Changing a Helical Minibinder Against VC_1508

The target is the nucleotide-binding protein VC_1508 from Vibrio cholerae serotype O1, or possibly one domain of it. The site of interest is mostly loop, with a few adjoining helical residues.

Target sequence: MPSFDIVSEIDAVELRNAVENSTRELASRFDFRNVDASFELKEETVKLAAEDDFQLGQMMDILRGNLAKRGVDARAMKAKDSVHIGKNWYKEAEFKQGLEALLAKKIVKLIKDAKIKVQASIQGDKVRVTGKKRDDLQEVMAMLREANLEQPLQYNNFRE

Starting binder: SPERRAEIERQIAEIKAQIRELVIKKKVLEAELKTASPERAAEIEEEIEILKEQAEQLNLRKKELRSQ

A model of the two together, with the target as the first chain:
């Protein structure tokens, strides 16, 4: 039977490029001259450090702009609350690799409520959609593209 | 001393507040710049440069205080 997978994957190269561009932009900012501030990418987490919380907000703006330029969807990012440790402030932006469990359940429910003749099942960090008609599979993808969900979606692993 | 450290921290907090105001003013000016006439745009760019210079001096002062 025809099938495909719904995934939410991060392009690691583009994420790295966005962080590198953000670091260069930070270094060129006149208002950050003589400021102890940095971006650090570790796996799928961007660590921000600055001298106060307001500066972290400015740095998040820089990061969001460079993510957009590299085509990294902002919905993939979950920014954690900033923390004050010693003389500096810190913030982490986590990038969600794989569908989160709650979103996967929401996707299955959306498909079921739409009454499209397909079967949807959660398989780890993805959702597999199976149906008899290719048109029904296309209808599922069209619906999800319009749903404006909490993570960006990609559709792959198309099978006959 | 504890009293000197408390006074330094107070001065740093005041400097941080001043820098925040300058950055907010810069953002407001940048938004206005997008729709400004050529004459107003030149005034805005001069005001932004003044704000940048003020923020740099405040950041230098803050760094000096943090090193004490």
């Amino acid at each position: 039977m025809p099938s495909f997978d719904i995934v939410s994957e991060i392009d690691a190269v583009e994420l790295r490029n966005a962080v590198e561009n953000s670091t260069r932009e930070l270094a060129s900012r006149f208002d950050f001259r003589n400021v102890d501030a940095s971006f650090e990418l570790k796996e799928e987490t961007v660590k921000l450090a600055a001298e106060d919380d307001f500066q972290l907000g400015q740095m998040m703006d820089i990061l969001r702009g460079n993510l957009a330029k590299r085509g990294v969807d902002a919905r993939a990012m979950k920014a954690k609350d900033s923390v004050h440790i010693g003389k500096n402030w810190y913030k982490e932006a986590e990038f969600k690799q794989g569908l989160e469990a709650l979103l996967a359940k929401k996707i299955v429910k959306l498909i079921k409520d739409a009454k499209i003749k397909v079967q949807a099942s959660i398989q780890g960090d993805k959702v597999r959609v199976t149906g008899k008609k290719r048109d029904d599979l296309q209808e599922v993808m069209a619906m999800l593209r319009e749903a404006n969900l909490e993570q960006p979606l990609q559709y792959n692993n198309f099978r006959e | 001393s504890p009293e000197r450290r408390a006074e330094i921290e107070r001065q740093i907090a005041e400097i941080k507040a001043q820098i925040r105001e300058l950055v907010i003013k810069k953002k407001v000016l940048e938004a206005e710049l997008k729709t400004a006439s050529p004459e107003r745009a030149a005034e805005i760019e001069e005001e932004i440069e003044i704000l940048k210079e003020q923020a740099e001096q405040l950041n230098l002062r803050k760094k000096e205080l943090r090193s004490q």

Every structure and outcome here is computed, and no binding has been measured. Each variant changes the template, the best binder so far, and is compared with it. The first template is the 68-residue starting design, which has no reliably predicted position on the target.

Variant 1. Is the binder predicted to bind better with Arg40→Glu, Lys52→Tyr and Glu56→His? Result: No, worse. These changes in helix 2 reverse one charge and replace two others with rings. Neither version docks convincingly, so contacts cannot explain the decline, and the template stays.

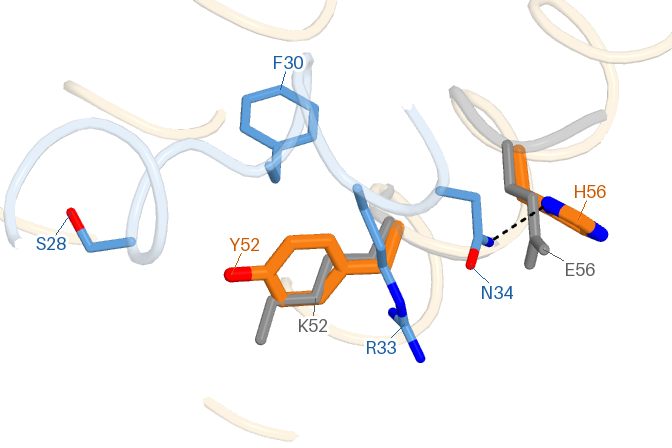
Lys52→Tyr and Glu56→His with target Ser28, Phe30, Arg33 and Asn34; in close-ups, old side chains are gray, new ones orange and target residues blue. Each close-up shows one of several predicted models, with close polar atoms joined by dashes; the discussion ignores those that don't recur across predictions.

Variant 2. If we swap in Lys16→Glu and Val23→Gln in helix 1, with Glu56→His, does the modelled hold differ? Result: Yes, it loosens. Placement remains uncertain. Both variants so far replace Glu56, but neither tests that change alone.

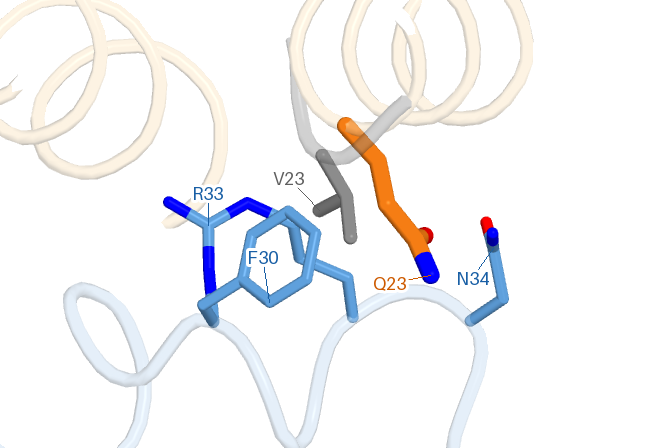
Val23→Gln with target Phe30, Arg33 and Asn34.

Variant 3. Does Glu39→Gly leave the predicted affinity intact? Result: Yes, it is about the same. Gly39, in helix 2, makes no lasting contact with the target, which may be why losing the side chain matters little. The change is not kept.

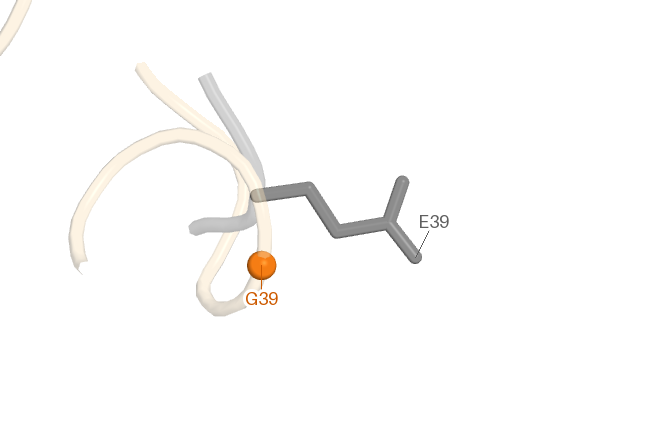
Glu39→Gly, with no target residue near enough to draw.

Variant 4. Does Val23→Asp strengthen or weaken the modelled complex? Result: It weakens it. A small hydrophobic side chain in helix 1 becomes an acid, which is costly to bury, but without a trustworthy pose that explanation is a guess. The starting design remains the template.

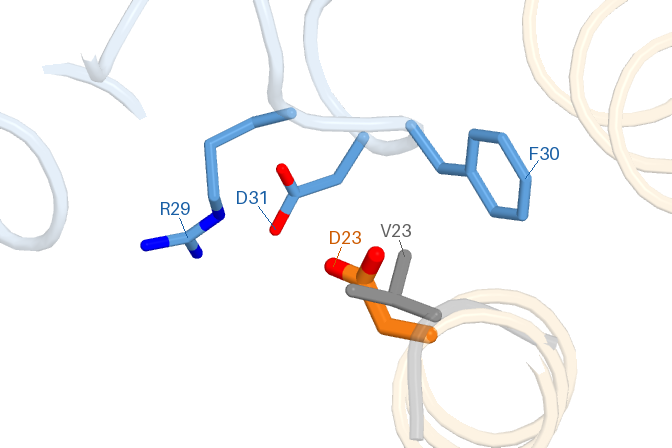
Val23→Asp with target Arg29, Phe30 and Asp31.

Variant 5. Which way does predicted affinity move with Ala13→Met, Lys16→Phe and Lys62→Arg? Result: Sharply upward. A defined interface appears. In helix 1, Met13 rests on target Phe54, while Phe16 lies against target Asp52, Phe54 and Gln55. In helix 2, Arg62 forms a salt bridge with target Glu51. Covering an aromatic ring and pairing a nearby acid could both help, though this comparison cannot divide the credit. All three changes enter the template.

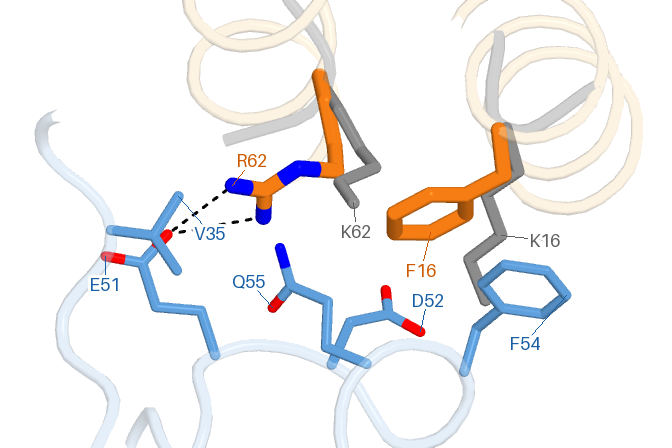
Lys16→Phe and Lys62→Arg with target Val35, Glu51, Asp52, Phe54 and Gln55.

Variant 6. Is binding predicted to improve with Phe16→Gly and Lys63→Ile? Result: No, it is far worse. Glycine keeps none of the ring's contacts. Ile63, in helix 2, touches target Asn34 but cannot donate the hydrogen bond that lysine makes to its backbone. The binder shifts: Arg20 pairs with target Asp52, and Arg20 and Val23 replace Met13 on target Phe54. Binder Glu56 and Asn59 also lose hydrogen bonds, and the new contacts apparently do not compensate.

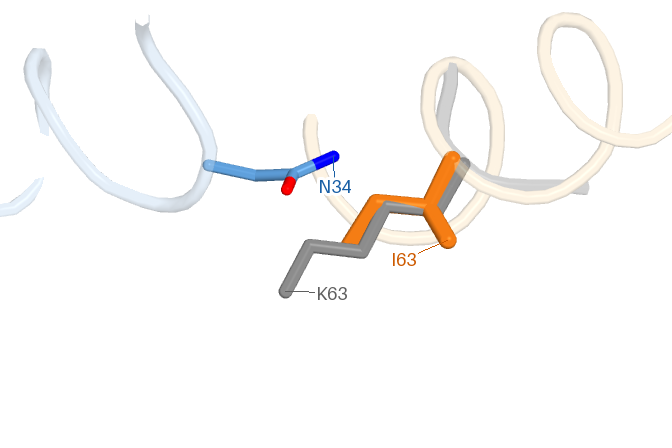
Lys63→Ile with target Asn34.

Variant 7. With Ile12→Val, Ile19→Thr and Arg66→Phe swapped in, does the computed hold change? Result: Yes, much of it is lost. In the template's helix 1, Ile12 only grazes target Asp52 and Ile19 leans on target Asp31; Arg66, in helix 2, forms a salt bridge with that Asp52. The variant has no dependable pose, plausibly because it gives up both packing and a charge pair.

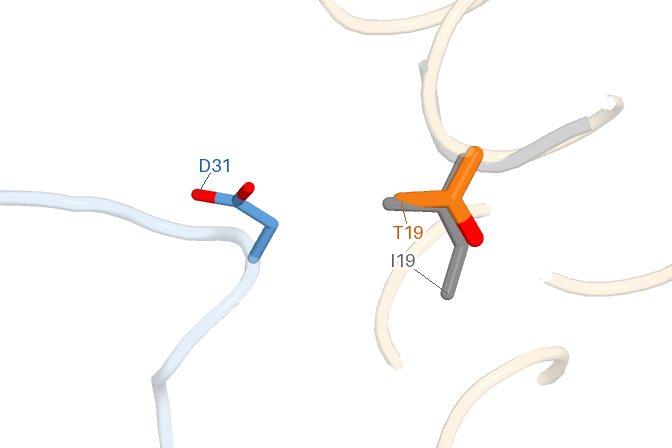
Ile19→Thr with target Asp31.

Variant 8. Does predicted affinity survive Phe16→Val, Lys52→Ile and Glu56→Gln intact? Result: No, it drops steeply, and docking becomes uncertain. Valine probably cannot span the patch that Phe16 covers. The template's Lys52 lies against target Phe30, and its Glu56 forms a salt bridge with target Arg33 and a hydrogen bond with target Asn34. Neutral glutamine cannot keep that salt bridge, but any of the changes may contribute.

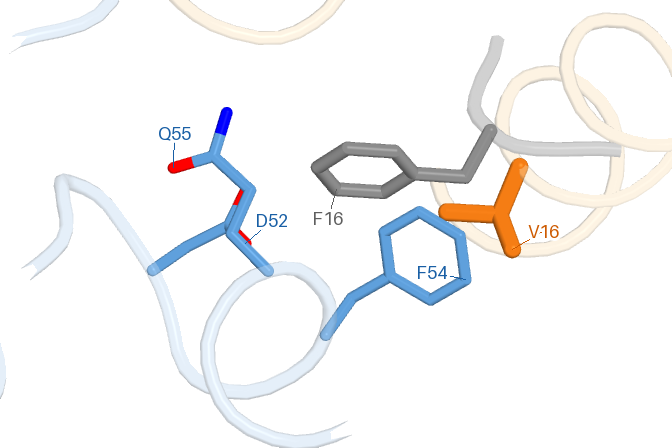
Phe16→Val with target Asp52, Phe54 and Gln55.

Variant 9. Does Arg62→Gln strengthen or weaken the predicted complex? Result: It weakens it greatly. This single change removes the positive partner of target Glu51, and the binder no longer settles into a credible position. Glutamine is polar but shorter and uncharged, which suggests that the salt bridge anchors the interface.

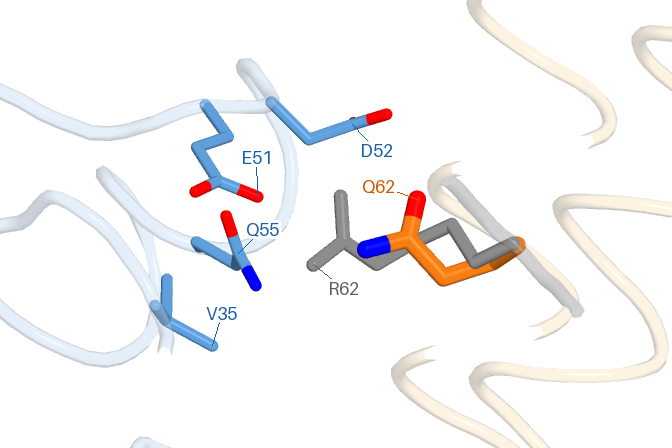
Arg62→Gln with target Val35, Glu51, Asp52 and Gln55.

Variant 10. Where does computed affinity go with Ile19→Leu and Glu46→Ala? Result: Upward. Leu19 sits against target Asp31 just as isoleucine does, and position 46, in helix 2, has no persistent target contact in either form. The contacts therefore do not explain the gain, though both new residues generally favor helices. Both join the template.

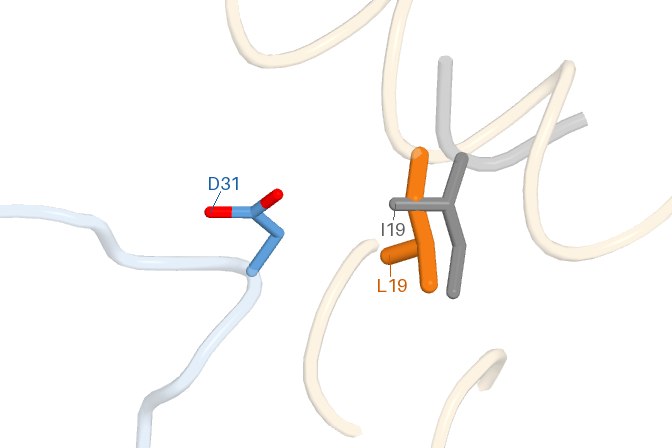
Ile19→Leu with target Asp31.

Variant 11. Does the binder bind better in the model with Phe16→Leu, Lys26→Tyr and Arg62→Trp? Result: No, much worse, with no clear placement. The changes alter the contact with target Phe54, replace the helix 1 lysine lying on target Phe30, and remove the salt bridge to target Glu51. Given variant 9, the last could suffice.

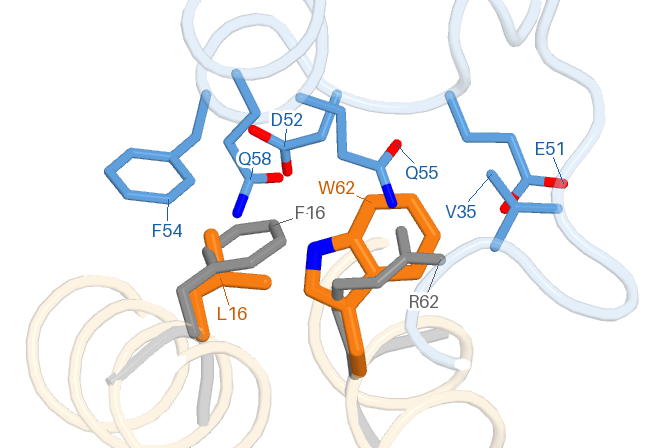
Phe16→Leu and Arg62→Trp with target Val35, Glu51, Asp52, Phe54, Gln55 and Gln58.

Variant 12. If we substitute Phe16→Leu, Asn59→Gln and Lys63→Tyr, is the hold expected to differ? Result: Yes, it is far weaker. In the template's helix 2, Asn59 hydrogen-bonds to the backbone of target Asp31, while Lys63 bonds to the backbone of target Asn34 and pairs with target Glu51. Although Arg62 remains, no reliable pose emerges. Altered reach, lost charge and the missing ring at 16 are all possible causes.

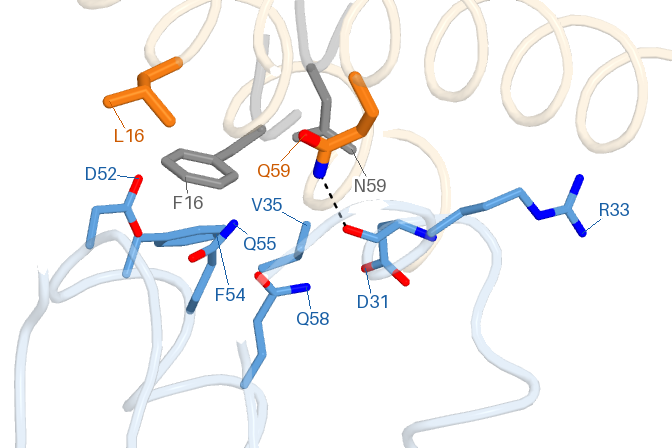
Asn59→Gln and Phe16→Leu with target Asp31, Arg33, Val35, Asp52, Phe54, Gln55 and Gln58.

Variant 13. Do Glu56→Arg, Arg62→Tyr and Arg66→Val preserve the predicted affinity? Result: No, it falls heavily. The original residues form salt bridges with target Arg33, Glu51 and Asp52, respectively. None of the replacements offers the opposite charge, and Arg56 could repel its former partner, which likely explains why docking becomes unreliable.

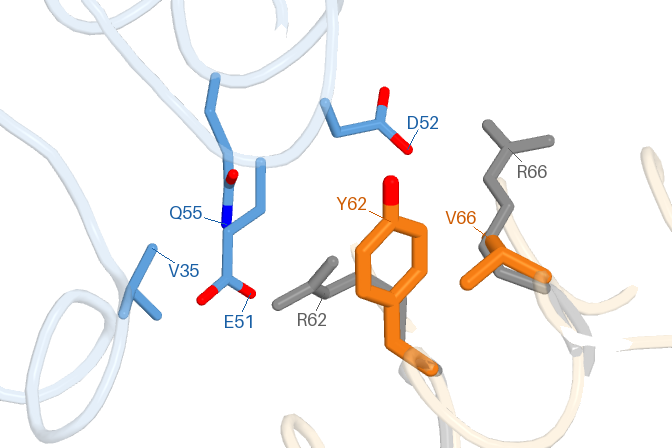
Arg62→Tyr and Arg66→Val with target Val35, Glu51, Asp52 and Gln55.

Variant 14. Is the modelled complex stronger or weaker with Leu22→Val? Result: Much weaker. Both side chains reach target Phe30 from helix 1, but with valine the binder shifts. Its Arg20 pairs with target Asp52, Arg20 and Val23 displace Met13 and Phe16 from target Phe54, and Phe16 also leaves target Gln55. This echoes variant 6. Branching close to the backbone may disturb how the helix sits.

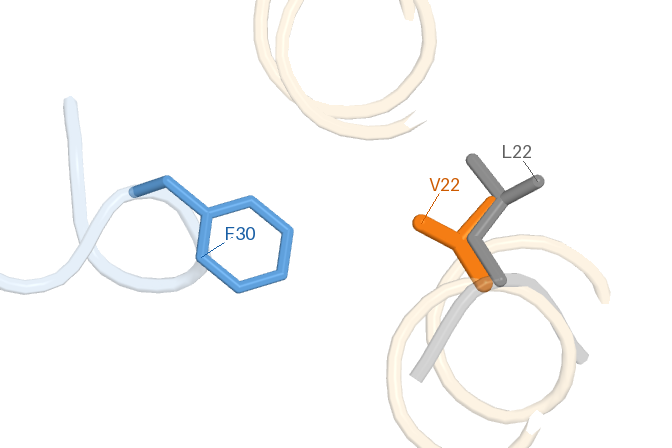
Leu22→Val with target Phe30.

Variant 15. In which direction do Leu22→Ile and Arg66→Pro move predicted affinity? Result: Far downward, leaving the pose unresolved. Isoleucine branches like valine, at a position that touches target Phe30 in the template. Proline removes the salt bridge to target Asp52 and may distort the end of helix 2. Either could be responsible.

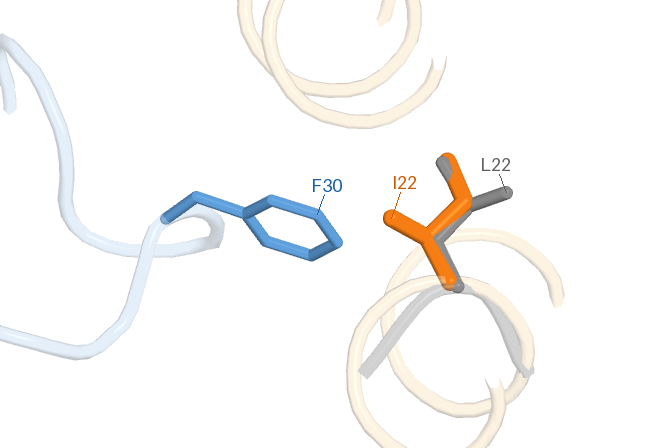
Leu22→Ile with target Phe30.

Variant 16. Does Lys26→Gln give better predicted binding? Result: Yes, better. Glutamine keeps lysine's contact with target Phe30 and adds hydrogen bonds to the backbone of target Ser28 and Phe30. An amide can both donate and accept, which probably suits this exposed backbone. Binder Ile48 gains contact with target Phe30 as Leu22 and Val23 lose it, and binder Lys52 settles against target Arg33. The gain comes despite binder Lys27 approaching the like-charged target Arg29. Gln26 enters the template.

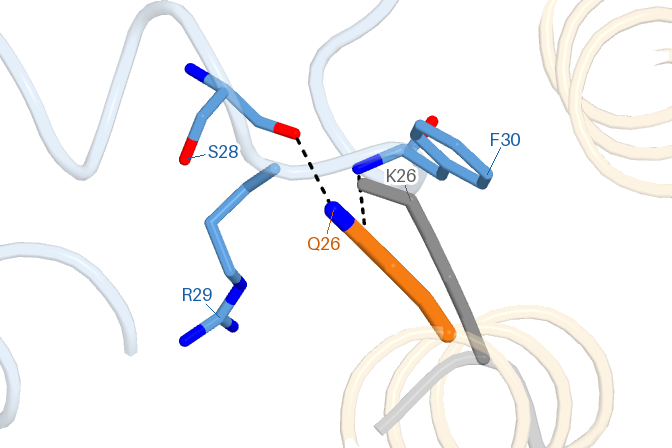
Lys26→Gln with target Ser28, Arg29 and Phe30.

Variant 17. If we bring in Arg62→Ser and Lys63→Asn, does the predicted hold change? Result: Yes, it slackens greatly. Both salt bridges to target Glu51 vanish, as does the backbone bond to target Asn34, which the shorter residues merely brush. The binder moves, taking Met13 and Phe16 off target Phe54; Phe16 now meets target Val35 and Glu51. The two positive side chains seem to help hold helix 1 in place too.

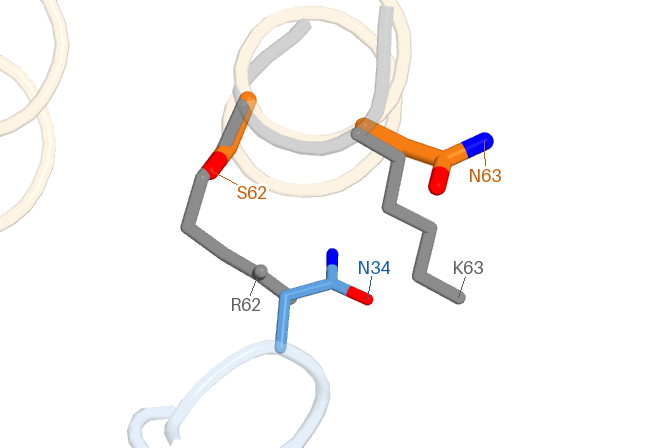
Arg62→Ser and Lys63→Asn with target Asn34.

Variant 18. Is computed affinity left intact by Gln26→Phe and Arg62→Gln? Result: No, it drops sharply, and no convincing pose remains. Phenylalanine cannot reproduce the side-chain hydrogen bonds to target Ser28 and Phe30. However, Arg62→Gln is very damaging alone in variant 9, so the cost of Phe26 is unknown.

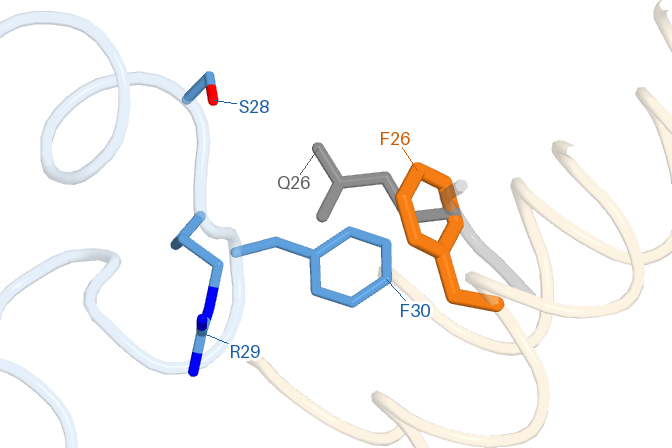
Gln26→Phe with target Ser28, Arg29 and Phe30.

The best design is variant 16, carrying Ala13→Met, Lys16→Phe, Ile19→Leu, Lys26→Gln, Glu46→Ala and Lys62→Arg. It is predicted to bind far better than the start, through a confidently modelled interface.

Final binder: SPERRAEIERQIMEIFAQLRELVIKQKVLEAELKTASPERAAEIEAEIEILKEQAEQLNLRRKELRSQ

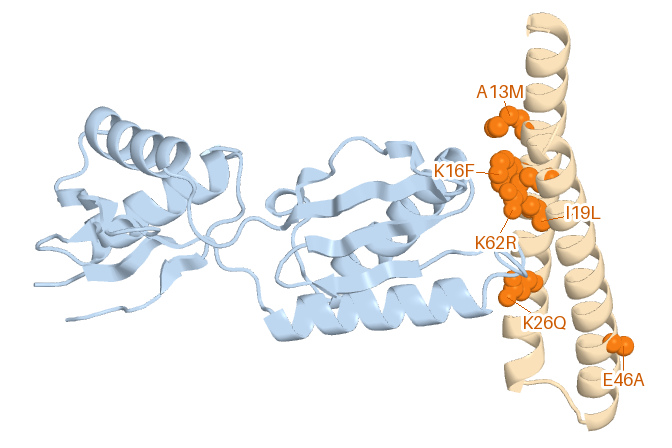
The final complex, with the target pale blue, the binder pale orange and side chains that differ from the start as orange spheres.

The predictions favor a binder that covers two target aromatic rings. Binder Met13 and Phe16 cover Phe54, and binder Gln26, Ile48, Leu51, Lys52 and Ala55 surround Phe30. Between them, binder Leu19 and Val23 provide hydrophobic packing against target Asp31.

They also favor matched polar groups: binder Arg62 and Lys63 for target Glu51, Arg66 for target Asp52, and Glu56 for target Arg33. The target's backbone from Ser28 to Asn34 takes hydrogen bonds from binder Gln26, Asn59 and Lys63. Single changes support Arg62, Gln26 and Leu22 most directly, even though Leu22 no longer touches target Phe30 in the final model.

The predictions argue against neutralizing binder position 62, placing valine at 22 or putting aspartate at 23. Shrinking Phe16 or removing the other salt bridges also looks unfavorable, although those changes are only tested in combination.